Client: The target is a thioredoxin-like fold domain-containing protein from Chloroflexota.

Target sequence: MIDLKILGYQSAQRYAVRQTVVAAERVFKNEHPDLKIVITELKDWVKIEQYTPVLSAPSLVVNEKLVCVGRFPSRDEVLGWLRSAVID

Starting minibinder: SRLAELKAIKQELEEDKANLKIEYKILMRIAKKAHSHKAIKIIKIIYKILMKQFKDALKKVDIEIKEAQ

Co-folded model of the target and the binder:
Amino acid sequence: MIDLKILGYQSAQRYAVRQTVVAAERVFKNEHPDLKIVITELKDWVKIEQYTPVLSAPSLVVNEKLVCVGRFPSRDEVLGWLRSAVID
Amino acid sequence: SRLAELKAIKQELEEDKANLKIEYKILMRIAKKAHSHKAIKIIKIIYKILMKQFKDALKKVDIEIKEAQ
Repeated sequence: MIDLKILGYQSAQRYAVRQTVVAAERVFKNEHPDLKIVITELKDWVKIEQYTPVLSAPSLVVNEKLVCVGRFPSRDEVLGWLRSAVID
Repeated sequence: SRLAELKAIKQELEEDKANLKIEYKILMRIAKKAHSHKAIKIIKIIYKILMKQFKDALKKVDIEIKEAQ
């Protein structure tokens, strides 16, 4: 199981990141069809601050590792972080 | 259901967009009262960026709703 958290105060930013994550998940599932990915969103600034002080833009956490801070990731970046989580 | 989830996402986006407009008006009023050209410029830039993000998200969720019907 891979745990993926989308951190963002602004709902439009979380939605955009979620669409990118879902696109990466589709590719990843072809490679690892039995691996479950749990996607959650954190919108509370207190919860977000546990990972990063950056609140004005989205961030991404994979298996408790802060992989992307304060910017929108690409599909290929998310896919790479998912693949790295399998190895770890 | 997926359609119900998409409609809930759309409702949250619409509500947050409406709240952003209210916050913008309040912040602009404060910045103009303080005679701060720098604050006015920053508020306008941030507002334009966020409004584009909301408009883009609403366009995409509307497409997903049409596809789910």

Consultant: All the structures and changes in binding here come from prediction, not measurement.

Client: What does E64L do to the binder?

Consultant: E64, on helix 2, hydrogen-bonds to the target's Y15. The mutation is expected to reduce affinity sharply. No reliable pose emerges, probably because leucine cannot make that bond.

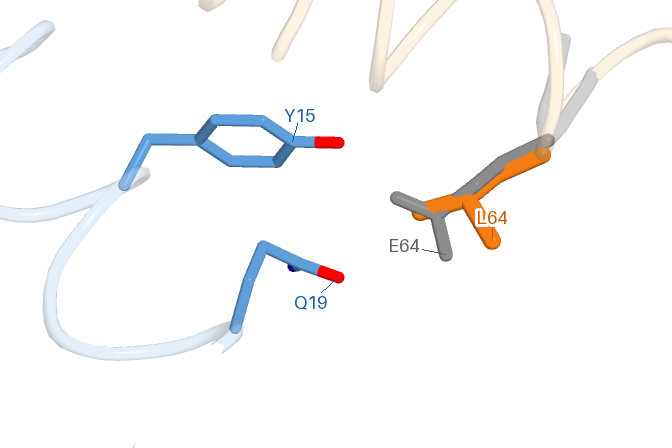
E64L on the parent pose near Y15 and Q19, with the old side chain gray, the new one orange and target residues blue. In every panel, a dashed line is a polar contact in that particular model; the text counts only contacts that most of the models share.

Client: What about L13Y, on helix 1?

Consultant: L13 rests against the target's S11 and A12. Tyrosine comes out behind in the prediction. The binder sits differently, with Y13 touching only A12, so this side chain may fit poorly here.

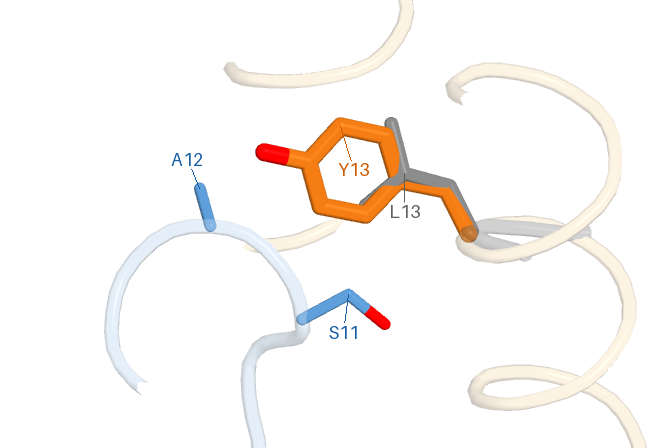
L13Y beside the target's S11 and A12, with the old binder overlaid on the new pose.

Client: And L13F/L50M/K60M?

Consultant: Besides L13, this replaces helix 2's L50 and K60, which contact the target's Q10 and Y15 respectively. The variant falls far behind in the prediction. Its placement is uncertain, and no single mutation can be blamed.

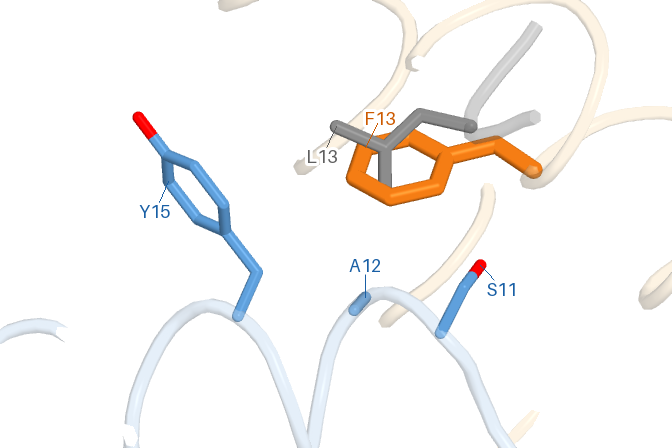
L13F with the target's S11, A12 and Y15.

Client: How does E12R fare?

Consultant: E12, on helix 1, touches the target's S11 and forms salt bridges with its R14 and K43. Arginine is expected to reduce affinity. It only grazes S11, and although the binder's F54 gains contact with Q10, V61 loses its backbone hydrogen bond to Y15. A positive charge probably suits this basic patch poorly.

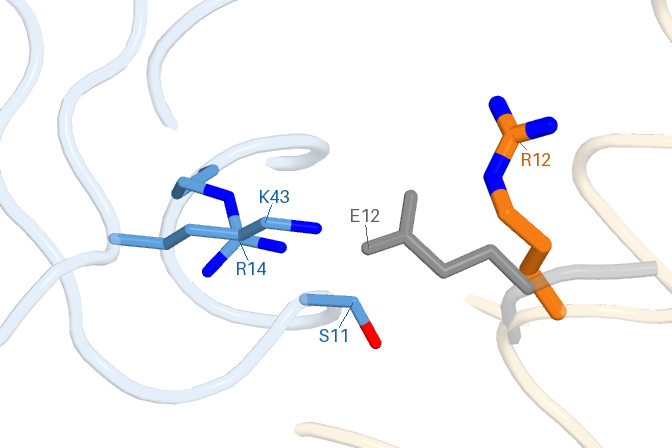
E12R near the target's S11, R14 and K43.

Client: Suppose it is E12W instead?

Consultant: The same salt-bridging glutamate is replaced, and the variant comes out far behind in the prediction, with no dependable pose. Both substitutions remove the negative charge, suggesting that it matters.

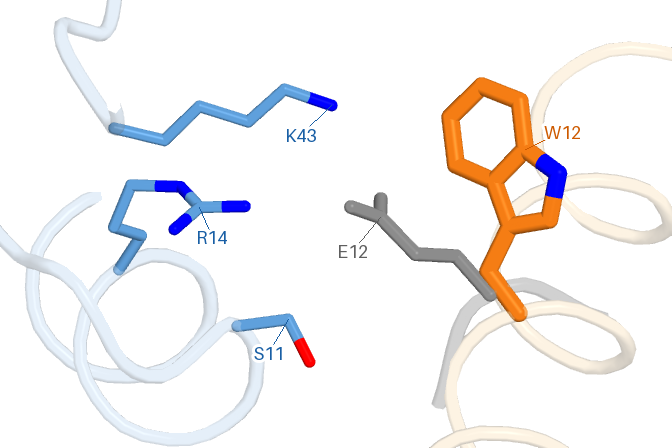
E12W on the parent pose, by the target's S11, R14 and K43.

Client: What happens with L13F/E64K?

Consultant: L13 lies on the target's S11 and A12, and E64 bonds to its Y15. Together the mutations are expected to reduce affinity greatly. The model cannot place the binder reliably; losing E64 is a plausible cause, given E64L.

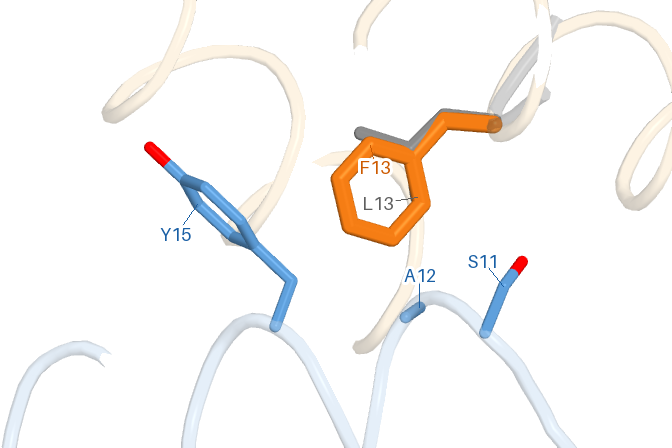
L13F on the parent pose, facing the target's S11, A12 and Y15.

Client: How about I9L/L13V/F54I?

Consultant: I9, on helix 1, touches the target's Y15, L13 its S11 and A12, and F54, on helix 2, its A12. This step comes out behind in the prediction. In an altered pose, L9 meets A12, I54 meets Y9, and V13 hardly reaches its old partners. The smaller side chains may leave the interface underfilled.

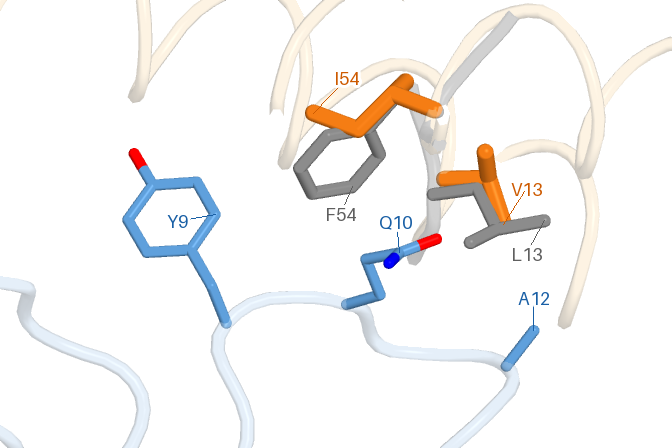
F54I and L13V near the target's Y9, Q10 and A12, with the old binder overlaid on the new pose.

Client: What does L50H do?

Consultant: L50 leans on the target's Q10. Histidine is expected to enhance affinity, so this becomes the parent sequence. H50 hydrogen-bonds to Q10, which also gains a hydrogen bond from the binder's Q53 and packing from F54. The glutamine's amide seems to favor a polar partner.

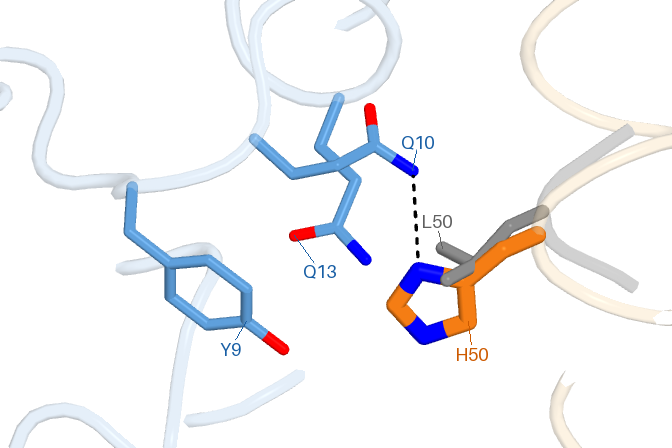
L50H with the target's Y9, Q10 and Q13.

Client: And L13S/K60R?

Consultant: L13 covers the target's S11 and A12, while K60 lies along its Y15. A large drop in affinity is expected, and no trustworthy pose appears. Serine may be too small, though arginine could contribute.

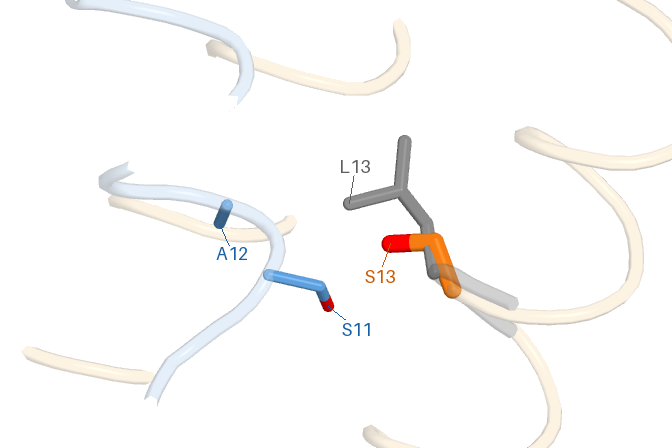
L13S on the parent pose, beside the target's S11 and A12.

Client: Where does L13F/V61I/E64K land?

Consultant: Along with L13, it changes V61, on helix 2, which has packing and a backbone hydrogen bond with the target's Y15, and E64, here bonded to both Y15 and Q19. It lands far behind in the prediction, without a settled pose. The loss of E64 is again a suspect.

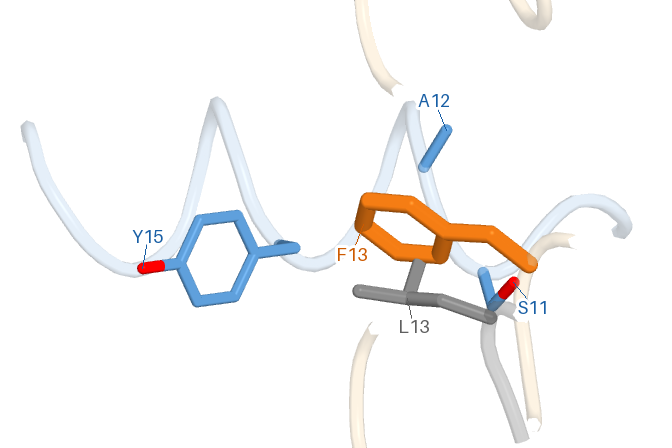
L13F against the target's S11, A12 and Y15.

Client: What about E23T/Q53E/V61I?

Consultant: E23, on helix 1, has no lasting target contact. Q53, on helix 2, hydrogen-bonds to the target's Q10 and Q13, and V61 meets its Y15. The combination comes out ahead in the prediction and is the new parent sequence. E53 and I61 keep those interactions and T23 adds none, so the contacts neither explain the gain nor single out a mutation.

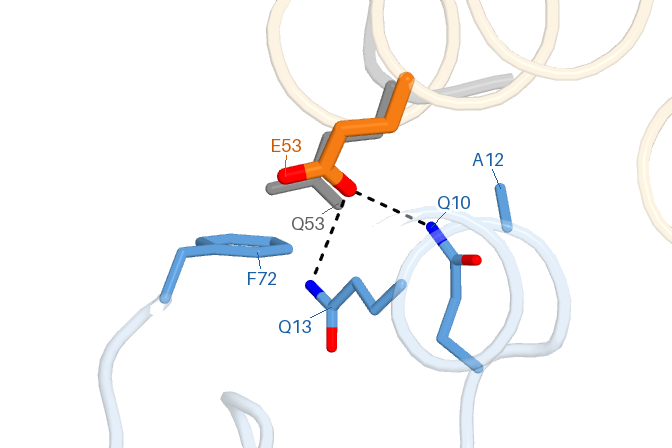
Q53E among the target's Q10, A12, Q13 and F72.

Client: What does E64K do alone?

Consultant: It replaces the glutamate bonded to the target's Y15, and is expected to reduce affinity substantially. K64 merely brushes Y15 and Q19. The binder's H50 gains contact with Y9, but A57 and K60 lose their packing on Y15, and I61 its backbone bond. E64, which can accept a hydrogen bond from the tyrosine's hydroxyl, apparently anchors this end.

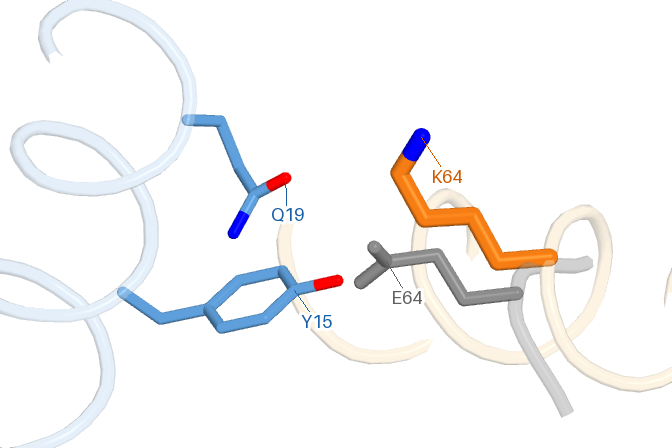
E64K near the target's Y15 and Q19.

Client: And A57D/I61M?

Consultant: A57, on helix 2, nestles against the target's A12 and Y15, and I61 also contacts Y15. The pair comes out far behind in the prediction, with no credible pose. Burying a charge at 57 is probably costly, although methionine's part is unresolved.

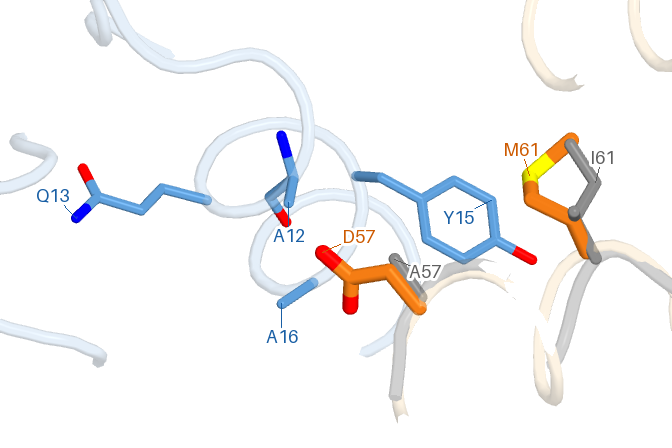
A57D and I61M on the parent pose, by the target's A12, Q13, Y15 and A16.

Client: How does L13F/I45M fare?

Consultant: L13 sits on the target's S11 and A12; I45, on helix 2, makes no consistent target contact. This step is expected to enhance affinity and is carried forward as the parent sequence. F13 keeps both partners and reaches Y15, and the binder's D16 gains a hydrogen bond to the S11 backbone. However, I9 loses contact with Y15, and I61 its backbone bond. The ring plausibly fills the space better, but M45 may contribute. Earlier setbacks with L13F may reflect its companion mutations or a different parent sequence.

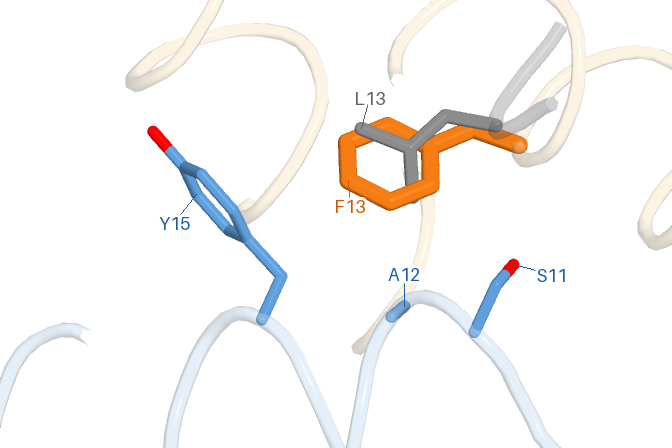
L13F alongside the target's S11, A12 and Y15.

Client: What comes of F54N/E64K?

Consultant: F54 presses on the target's Q10 and A12, and E64 bonds to its Y15. Affinity is expected to fall steeply, and the pose is undetermined. E64K alone was already a large setback, so this says little about asparagine.

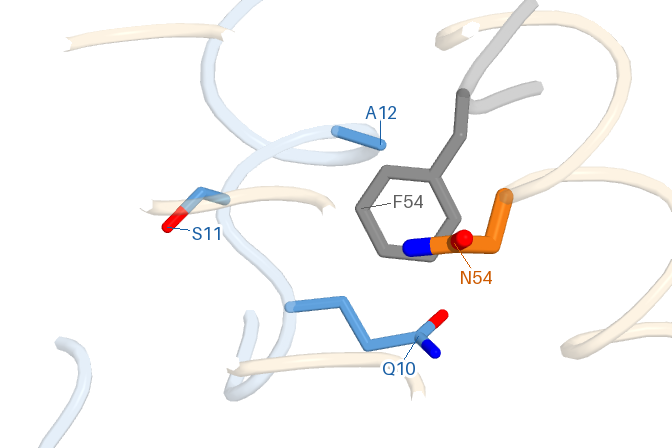
F54N with the target's Q10, S11 and A12.

Client: And D16R/A57L?

Consultant: D16, on helix 1, hydrogen-bonds to the side chain and backbone of the target's S11, while A57 fits against its A12 and Y15. The variant trails far behind in the prediction and has no reliable pose. Arginine cannot accept those bonds and leucine may crowd the site; either could be responsible.

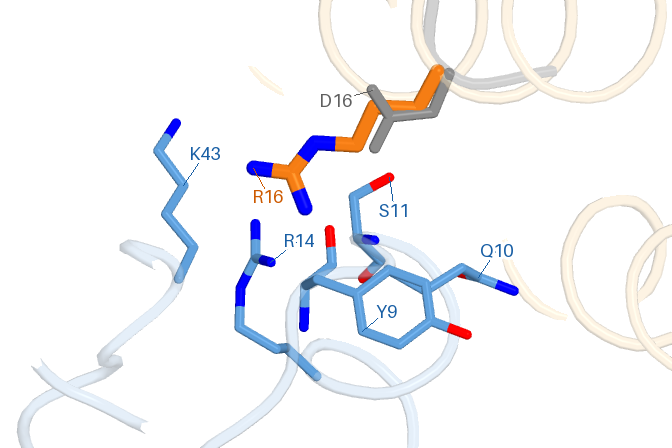
D16R on the parent pose, near the target's Y9, Q10, S11, R14 and K43.

Client: What about E64K in this parent sequence?

Consultant: E64 still hydrogen-bonds to the target's Y15. Lysine is again expected to reduce affinity greatly, this time with no convincing pose. The added packing from F13 apparently cannot replace that bond.

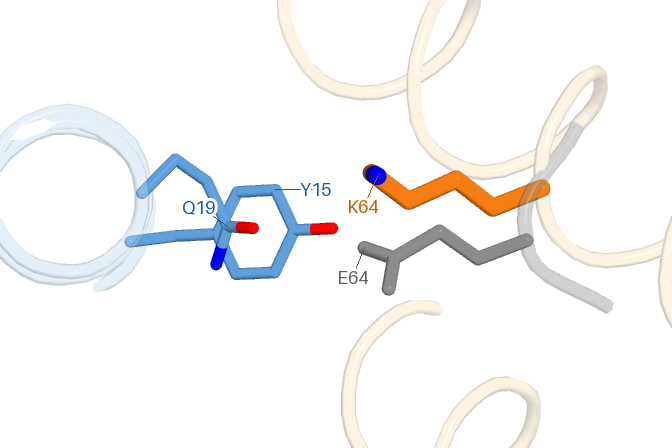
E64K beside the target's Y15 and Q19.

Client: What does K38R do?

Consultant: K38, on helix 2, has no persistent contact with the target. The variant comes out about level in the prediction, so the parent sequence stays. R38 makes no steady contact either, as one might expect for a like-charged swap outside the interface.

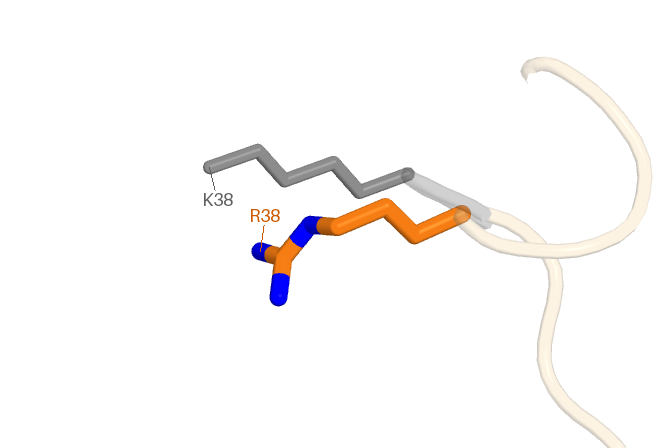
K38R, with no target residue near enough to be drawn.

Client: Which design is best overall?

Consultant: The one carrying L13F/E23T/I45M/L50H/Q53E/V61I. It comes out far ahead of the start in the prediction, with a confidently modelled interface.

Final sequence: SRLAELKAIKQEFEEDKANLKITYKILMRIAKKAHSHKAIKIIKMIYKIHMKEFKDALKKIDIEIKEAQ

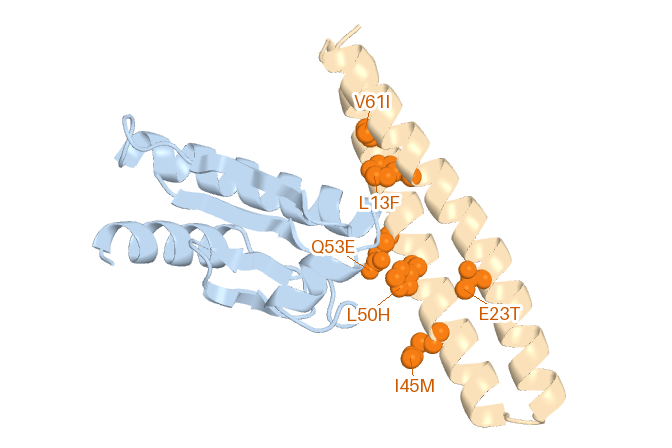
The final complex, with the target pale blue, the binder pale orange and side chains that differ from the start as orange spheres.

Client: What does this target want from a binder?

Consultant: The predictions favor a nonpolar center flanked by well-matched polar groups. In the center, the binder's F13, F54 and small A57 cover the target's A12, while F13, A57, K60 and I61 surround its Y15.

The clearest preferences, resting on single mutations, are glutamate at binder position 64 to bond with the target's Y15, glutamate at 12 facing its R14 and K43, and histidine over leucine at 50 to bond with its Q10. The binder's D16 also holds the target's S11, and E53 its Q10 and Q13, though neither position was varied alone.

The predictions argue against positive or hydrophobic replacements at 12 and 64, and against tyrosine at 13. More tentatively, because these came in combinations, they disfavor smaller side chains at 13 and 54, arginine at 16, and charge or bulk at 57.